The target is a bacterial protein of the antibiotic biosynthesis monooxygenase family. The site considered here spans a helical face, a neighbouring patch of β-sheet and the loops beside them, and the binder is a nanobody (VHH).

Target sequence: MPVVVTAIFHPVEGKKDQLIEALQETMPAVHEEEGCLLYAIHDAQDGTVTMIEKWSSAEALDAHSKGSAVEALGKAVGPFISQPTTVTTMTPIAAGHAERGLL

Starting nanobody: EVQLVESGGGLVQPGRSLTLSCAASGFIYDYNYSGWYRQAPGKQRELVAAINDDITVYADSVKGRFTISRDNAKNSIYLQMNSLRPEDTALYYCARWIWEGGYLSDIVWGQGTQVTVSS

Predicted structure:
């Protein structure tokens, strides 16, 4: 069963561009992980940066959370984060047309 | 379990210097960032400086005036604050970042040490 995740990163004041660059540099490693269906950076209007993720299963997400790519990501973004990341794990709910009502 | 104890705060005149110290019990230097935050009355707590093995980061408002450093033998970090301004008046907290699954999951805080900059 697919799992969707939003992770909101809170940049250090004045360091948002560096946070985005660090996320961009670590993306290829995460995209190569088995079960990664979406891992995408978003520049939010409130000044935060949201990662929107889709994983093929809870097991794939669990493996990601313990893997070397996520360790490298943490080291790369750590200097630019000012408070705990807000993480929400979600189950998709289909509605209407799949291409518009299912992430 | 990590416990953090700050010291070195006080009342100082503008333009002077102060060194804050943070002693830790437990492991603080192998895998996470450690750092300093501050909170002025009526304001949100803000990051001042952070350090790990490779990198230091400073808030723009203190860049060039404050220096964070680390002494692994003493399980301690320090904040050298030069050219202090009244705007630096705040309660200063030592902090340690806890990472889980590639995200910052928590920050362990000390009790805080007051820094007051006034004539």
């Amino acid at each position: 069963m697919p799992v969707v995740v939003t992770a909101i990163f809170h940049p250090v004041e004045g360091k948002k561009d560096q946070l985005i660059e660090a996320l961009q540099e670590t993306m290829p490693a995460v995209h190569e992980e088995e079960g990664c269906l979406l891992y995408a950076i978003h520049d939010a209007q409130d000044g935060t940066v949201t990662m929107i993720e889709k994983w093929s299963s809870a097991e794939a997400l669990d493996a990601h959370s313990k893997g070397s790519a996520v360790e490298a990501l943490g080291k790369a973004v750590g200097p630019f984060i000012s408070q705990p990341t807000t993480v929400t794990t979600m189950t998709p709910i289909a509605a209407g047309h799949a291409e518009r009502g299912l992430l | 379990e990590v416990q953090l104890v700050e010291s070195g705060g006080g009342l100082v005149q503008p333009g002077r210097s102060l060194t804050l110290s943070c002693a830790a019990s437990g492991f603080i230097y192998d895998y996470n960032y450690s750092g300093w935050y501050r909170q002025a009355p009526g304001k949100q707590r803000e990051l001042v400086a952070a350090i790990n093995d490779d990198i230091t980061v400073y808030a723009d408002s203190v860049k060039g005036r404050f220096t964070i450093s680390r002494d692994n033998a003493k399980n301690s970090i320090y904040l050298q604050m030069n050219s202090l301004r009244p705007e630096d008046t705040a309660l200063y907290y030592c902090a340690r970042w806890i990472w889980e699954g590639g995200y910052l999951s928590d920050i362990v805080w000390g009790q805080g040490t007051q820094v007051t900059v006034s004539s």

Residues are numbered sequentially along each chain, not by an antibody scheme. All structures and changes in binding come from computer prediction, with nothing measured at the bench.

On the target, the helical face includes Val70, Glu71, Gly74, Lys75, Gly78 and Pro79. It leads into a loop running from Ile81 to Thr85, while the sheet contributes Ala7, Phe9, Glu53 and Val87. The starting nanobody places its CDR1 and CDR2 loops around target Pro79 and spreads CDR3 across helix, loop and sheet. Each round makes substitutions in the working design, the best nanobody so far, and is judged against it.

## Round 1: L104R

L104R, in CDR3, is predicted to impair binding and is dropped. Binder Leu104 rests against target Ile81 and Pro84, and its backbone hydrogen-bonds to that of Thr85. With arginine, the model cannot place the nanobody reliably, so the new contacts are unknown. A charged group is probably a poor match for these nonpolar neighbours.

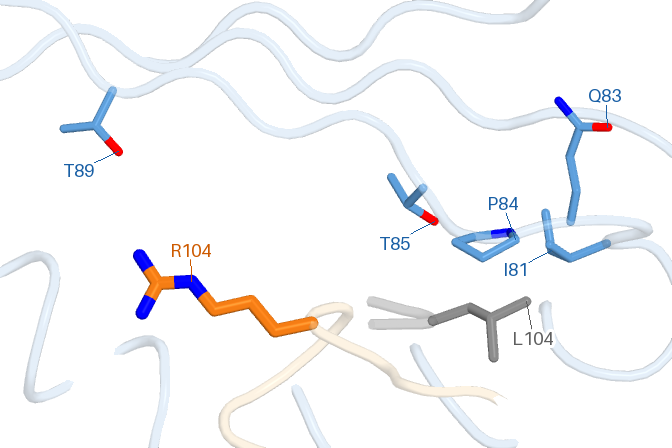
L104R is overlaid on the earlier pose, with the old side chain in gray, the new one in orange and target residues, including Ile81, Pro84 and Thr85, in blue. In every panel, a dashed line is a polar contact in that particular model; a bond that most other predictions lack is treated as absent in the text.

## Round 2: G102Y

G102Y, also in CDR3, ranks lower, so glycine stays. Binder Gly102 only grazes target Val70 and Leu73, and the tyrosine variant has no dependable pose. Sparse contact need not mean spare room: glycine can fit tight spaces and adopt backbone angles that other residues resist.

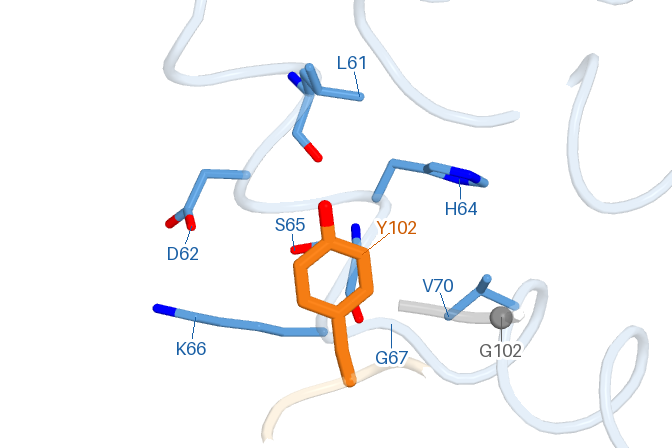
G102Y is overlaid on the earlier pose near target His64, Ser65 and Val70.

## Round 3: G102I

With G102I, the nanobody is less likely to bind, by the model, and the working design is unchanged. Its placement again becomes uncertain. A branched aliphatic side chain thus runs into trouble as the aromatic one does, suggesting a limit on space or loop shape.

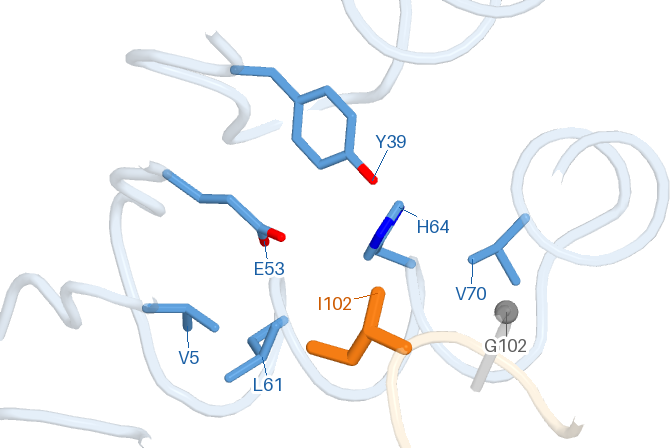
G102I is shown with target Glu53, His64 and Val70.

## Round 4: G102S+Y103V

The CDR3 pair G102S+Y103V ranks lower and is set aside. Binder Tyr103 lies on target Ala7, Thr85 and Val87 and hydrogen-bonds to Glu53. Valine has neither that reach nor a hydroxyl, and even a small serine might disturb the loop at 102. The variant yields no trustworthy pose, and either substitution could be responsible.

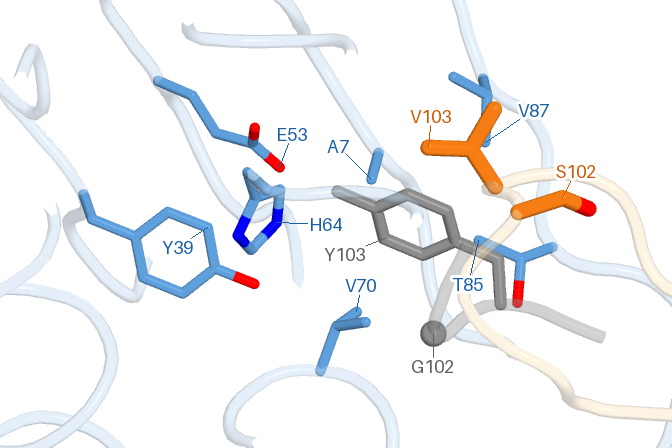
G102S+Y103V is overlaid on the earlier pose beside target Ala7, Glu53, Val70 and Val87.

## Round 5: G102R+D106L

G102R+D106L is predicted to weaken binding, and neither substitution is kept. Binder Asp106, in CDR3, only brushes target Pro84, and the variant cannot be positioned with confidence. The pair makes the loop more positive, but the feature it shares with the preceding three rounds is the loss of Gly102.

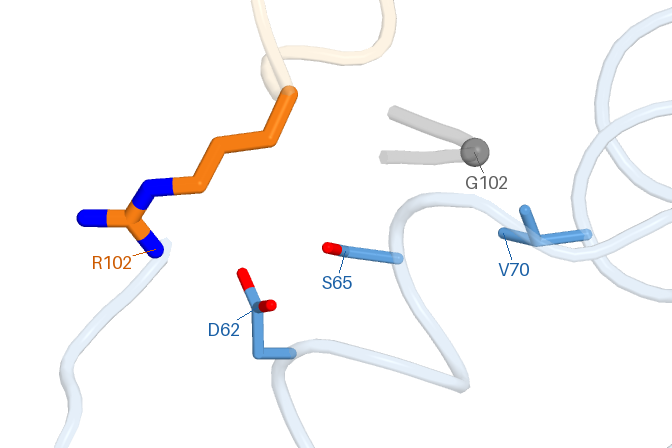
G102R is overlaid on the earlier pose near target Asp62, Ser65 and Val70.

## Round 6: Y33L+L104F

Y33L+L104F, spanning CDR1 and CDR3, ranks higher and becomes the working design. Binder Leu33 gives up the tyrosine's hydrogen bond to the backbone of target Lys75 but still covers Gly78 and Pro79. Binder Phe104 keeps the contact with target Ile81 and the backbone bond to Thr85, while trading Pro84 for Gly74 and Gly78. Binder Trp99 also gains contact with target Val70 and Glu71.

Glycines leave a flat, open patch on a helix, which plausibly suits an aromatic ring. Because the substitutions arrive together, however, neither can take the credit alone.

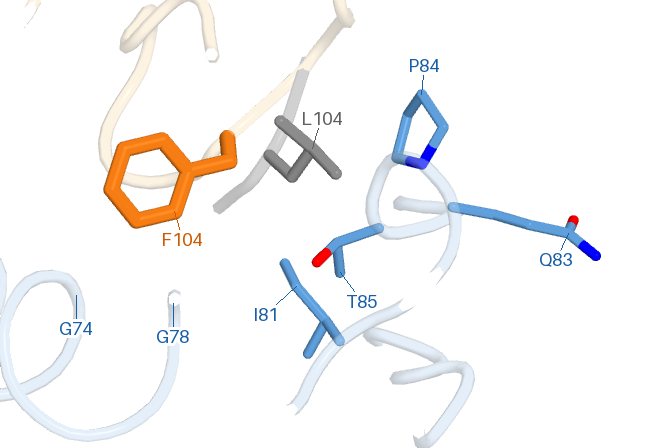
L104F is shown with target Gly74, Gly78, Ile81 and Thr85.

## Round 7: N52L+I55V

N52L+I55V, in CDR2, is predicted to improve binding and is carried forward. Binder Asn52 hydrogen-bonds to the backbone of target Lys75, whereas leucine lies against Lys75 and Pro79. Binder Ile55 by now only skims target Lys75 and Ala76, while valine settles on Pro79. The proline ring and the lysine's hydrocarbon stem may favor such nonpolar partners.

The effects also spread. Binder Tyr31 gains contact with target Glu71 and Lys75, framework Tyr37 regains a hydrogen bond to the backbone of target Ser82, and binder Ala50 loses touch with target Pro79.

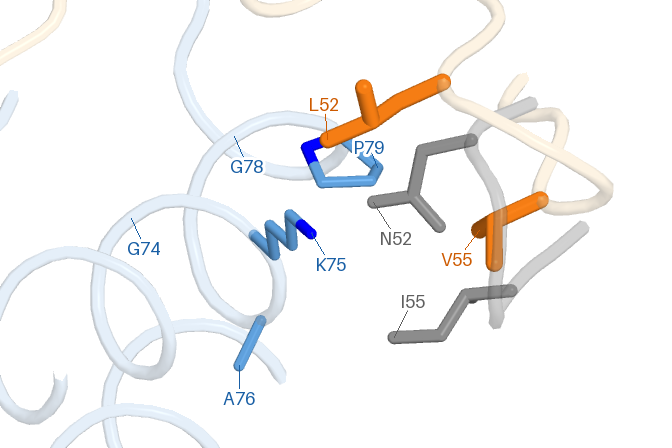
N52L+I55V is shown with target Lys75, Ala76 and Pro79.

## Round 8: W99F

By the model, W99F in CDR3 makes binding less likely, so tryptophan remains. Binder Trp99 spans target Val70, Glu71 and Gly74, but phenylalanine retains only Gly74. The bond from binder Tyr37 to target Ser82 also disappears. In this background, the smaller ring seems to cover too little of the helix.

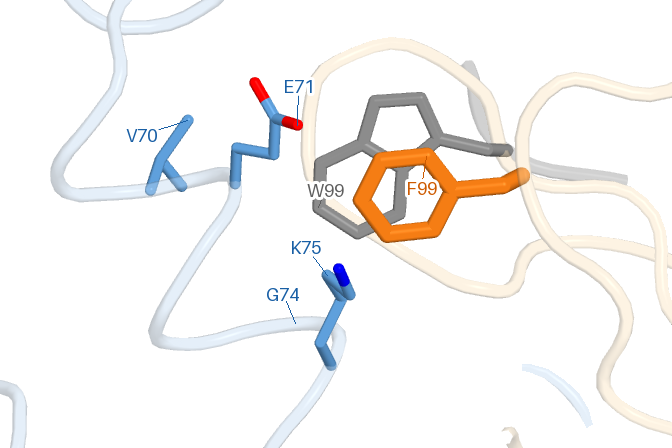
W99F is shown with target Val70, Glu71 and Gly74.

## Round 9: L33V

L33V, in CDR1, ranks far lower and is discarded. Both leucine and valine touch target Gly78, although the variant loses the bond between binder Tyr37 and target Ser82. A shorter, β-branched side chain may change how the nanobody sits, but the contacts do not explain so large a drop.

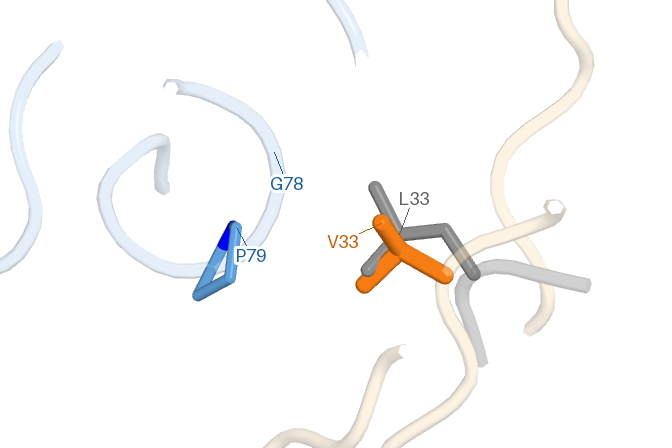
L33V is shown with target Gly78 and Pro79.

## Round 10: L52Y+Y58E

The CDR2 pair L52Y+Y58E is predicted to impair binding and is not adopted. Binder Tyr52 keeps leucine's contact with target Lys75 but loses Pro79. Binder position 58 remains at the fringe of target Lys15, and the glutamate forms no salt bridge. Poorer coverage of the proline is a plausible cause, though it is not tested separately.

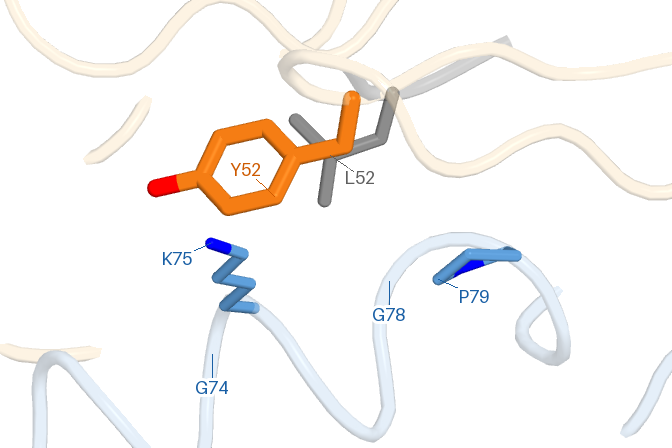
L52Y is shown with target Lys75 and Pro79.

## Round 11: Y31A+L33M

Y31A+L33M, in CDR1, ranks below the working design, which stands. Binder Tyr31 lies against target Glu71 and Lys75 and hydrogen-bonds to the glutamate, whereas alanine scarcely reaches the lysine. Binder Met33 touches target Pro79 as well as Gly78, while binder Val57 loses target Lys15. The methionine's extra contact apparently cannot offset these losses.

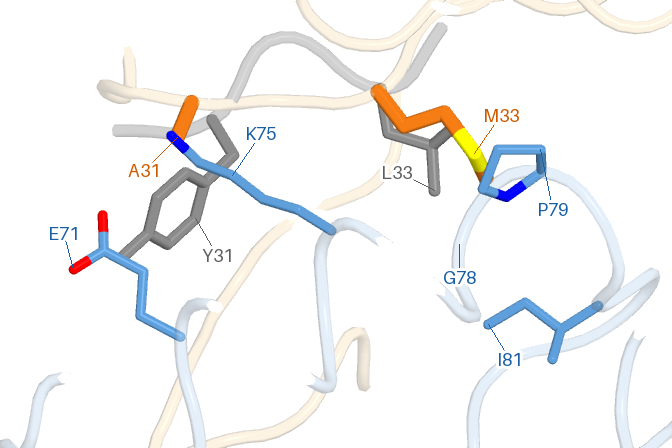
Y31A+L33M is shown with target Glu71, Lys75, Gly78 and Pro79.

## Round 12: L33V+S105D

With L33V+S105D, the model finds binding far less likely, and both substitutions are dropped. Binder Val33 again touches target Gly78. In CDR3, Ser105 grazes target Pro84 and Thr85, and aspartate grazes only Pro84. L33V alone already causes a large fall, so this round says little about aspartate.

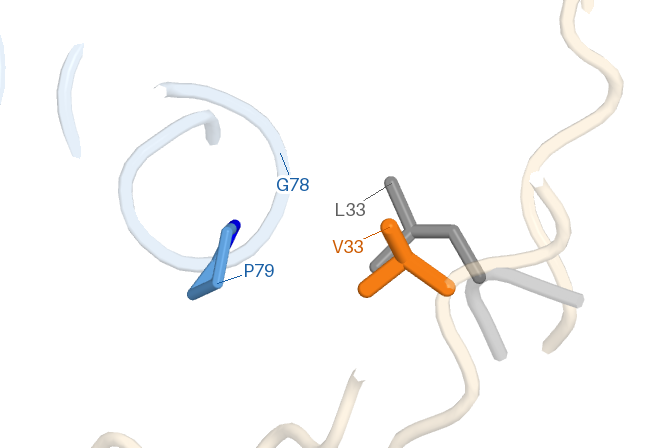
L33V appears beside target Gly78 and Pro79.

## Round 13: Y31I

Y31I, in CDR1, is predicted to improve binding and joins the working design. Isoleucine keeps the contacts with target Glu71 and Lys75 but cannot make tyrosine's hydrogen bond to Glu71. Read alongside round 11, this suggests that covering the stems of these charged side chains matters more than the bond. Exposed hydrogen bonds often add little, because water competes for them.

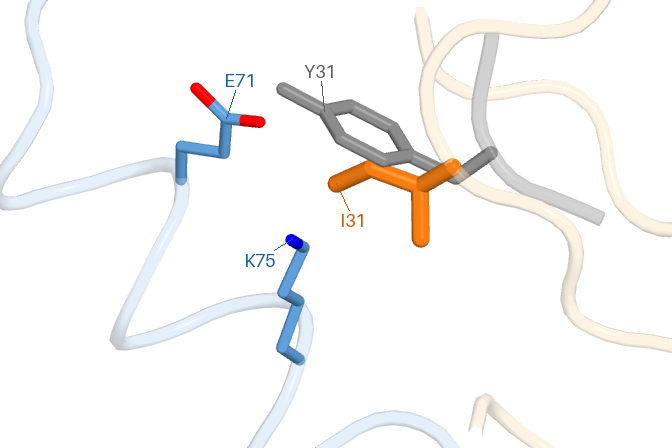
Y31I is shown with target Glu71 and Lys75.

## Round 14: L33D+G102R

L33D+G102R ranks far lower and is rejected. In the working design, binder Leu33 covers target Gly78 and binder Gly102 lightly touches target Ser65 and Val70. The variant has no reliable pose. Burying a charge at 33 and crowding the loop at 102 could each contribute.

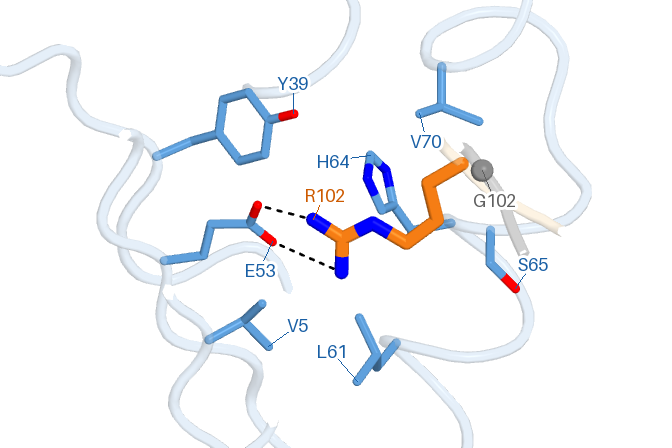
G102R is shown with target Glu53, His64, Ser65 and Val70.

## Round 15: Y103M

Y103M, in CDR3, leaves predicted binding about the same, so tyrosine is retained. Methionine keeps target Val87 but gives up Ala7, Thr85 and the hydrogen bond to Glu53. Meanwhile, binder Gly102 gains a backbone-to-backbone hydrogen bond with target Ser65. Either this compensates, or tyrosine's extra contacts are worth less than they appear.

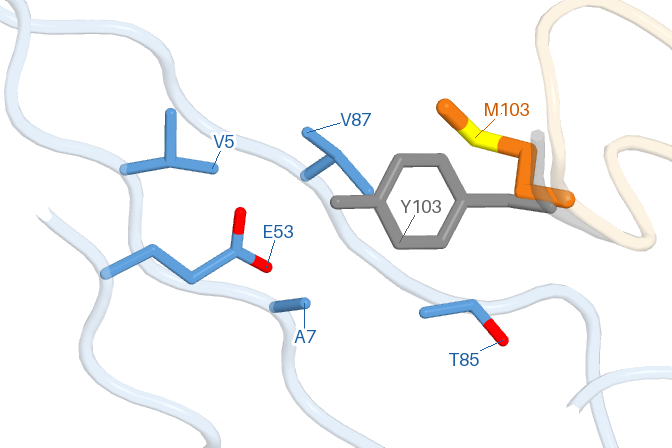
Y103M is shown with target Ala7, Glu53, Thr85 and Val87.

## Round 16: Y103L+S105I

The CDR3 variant Y103L+S105I is less likely to bind, by the model, and is left behind. Binder Leu103 exchanges all of tyrosine's contacts for target Phe9, while binder Ile105, like serine, hardly engages the target loop. Binder Ile31, Trp99 and Phe104 lose target Glu71, Val70 and Gly74, respectively. Together, the substitutions seem to loosen the fit along the helix.

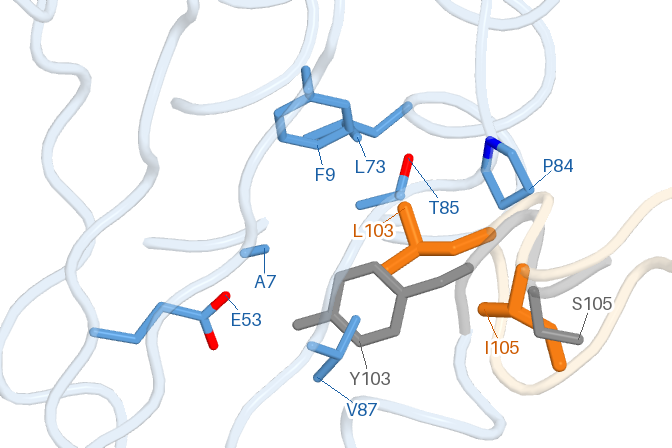
Y103L+S105I is shown with target Phe9, Glu53, Pro84 and Thr85.

## Round 17: W99F+Y103F

W99F+Y103F ranks about level with the working design and does not replace it. Binder position 99 shifts from target Val70 and Gly74 to Glu71 and Gly74. Binder Phe103 keeps target Thr85 and Val87 but loses Ala7 and the Glu53 bond, and the backbone bond from binder Gly102 to target Ser65 appears again.

W99F alone ranks lower in round 8, so its cost seems to depend on context. Both Y103F and the intervening Y31I could account for the difference.

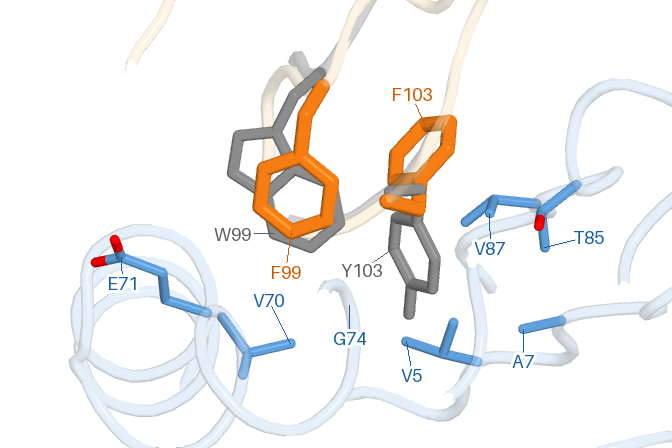
W99F+Y103F is shown with target Glu71, Gly74, Thr85 and Val87.

## Round 18: W97L

W97L, in CDR3, is predicted to improve binding and is kept. Binder Trp97 lies along target Ile81, Ser82, Gln83 and Pro84, while leucine touches only Ile81 and Gln83. The contacts alone do not explain the gain, though a smaller side chain may fit against this loop with less strain.

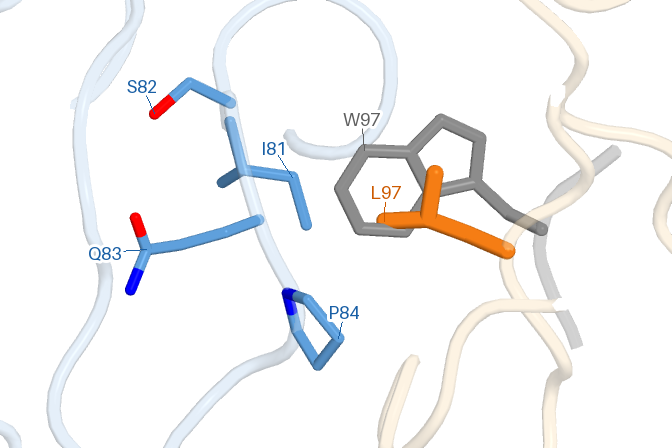
W97L is shown with target Ile81, Ser82, Gln83 and Pro84.

## The resulting design

The best design overall comes from round 18 and carries Y31I+Y33L+N52L+I55V+W97L+L104F. It ranks far higher than the starting nanobody, and its interface is predicted with confidence.

Final sequence: EVQLVESGGGLVQPGRSLTLSCAASGFIYDINLSGWYRQAPGKQRELVAAILDDVTVYADSVKGRFTISRDNAKNSIYLQMNSLRPEDTALYYCARLIWEGGYFSDIVWGQGTQVTVSS

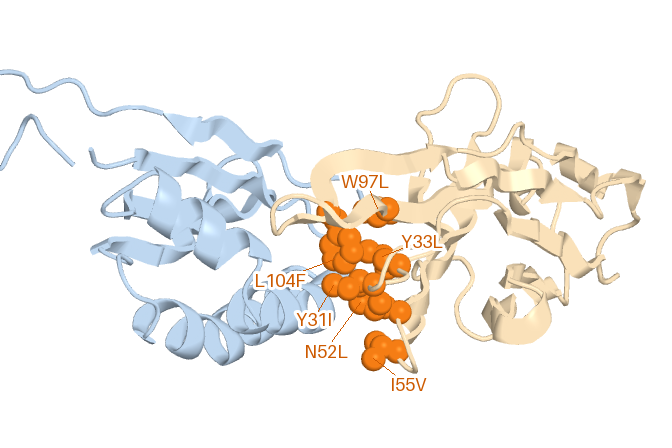
The whole final complex is shown with the target in pale blue, the binder in pale orange and the side chains that differ from the start as orange spheres.

## What this target wants from a binder

Along the target helix, the predictions favor aliphatic side chains from CDR1 and CDR2: Ile31 on target Lys75, Leu33 on target Gly78, and Leu52, Val55 and Val57 around target Pro79. From CDR3 they favor aromatic rings, with Trp99 across target Val70, Glu71 and Gly74, and Phe104 over the two helix glycines and target Ile81.

At the target loop, leucine is preferred to tryptophan at binder position 97, while binder Tyr37 and the backbone of Phe104 hydrogen-bond to the backbones of target Ser82 and Thr85. Binder position 103 appears to need a side chain that reaches target Val87. Tyrosine, methionine and, alongside W99F, phenylalanine all serve, so the bond to target Glu53 looks optional.

The predictions argue against valine at binder position 33, arginine at 104 and replacing Gly102, since every variant lacking that glycine loses a dependable pose. Alanine at 31, aspartate at 33, tyrosine at 52, and valine or leucine at 103 also look unfavorable, though each appears only in a pair. Overall, the model favors well-sized nonpolar side chains over added charge or sheer bulk.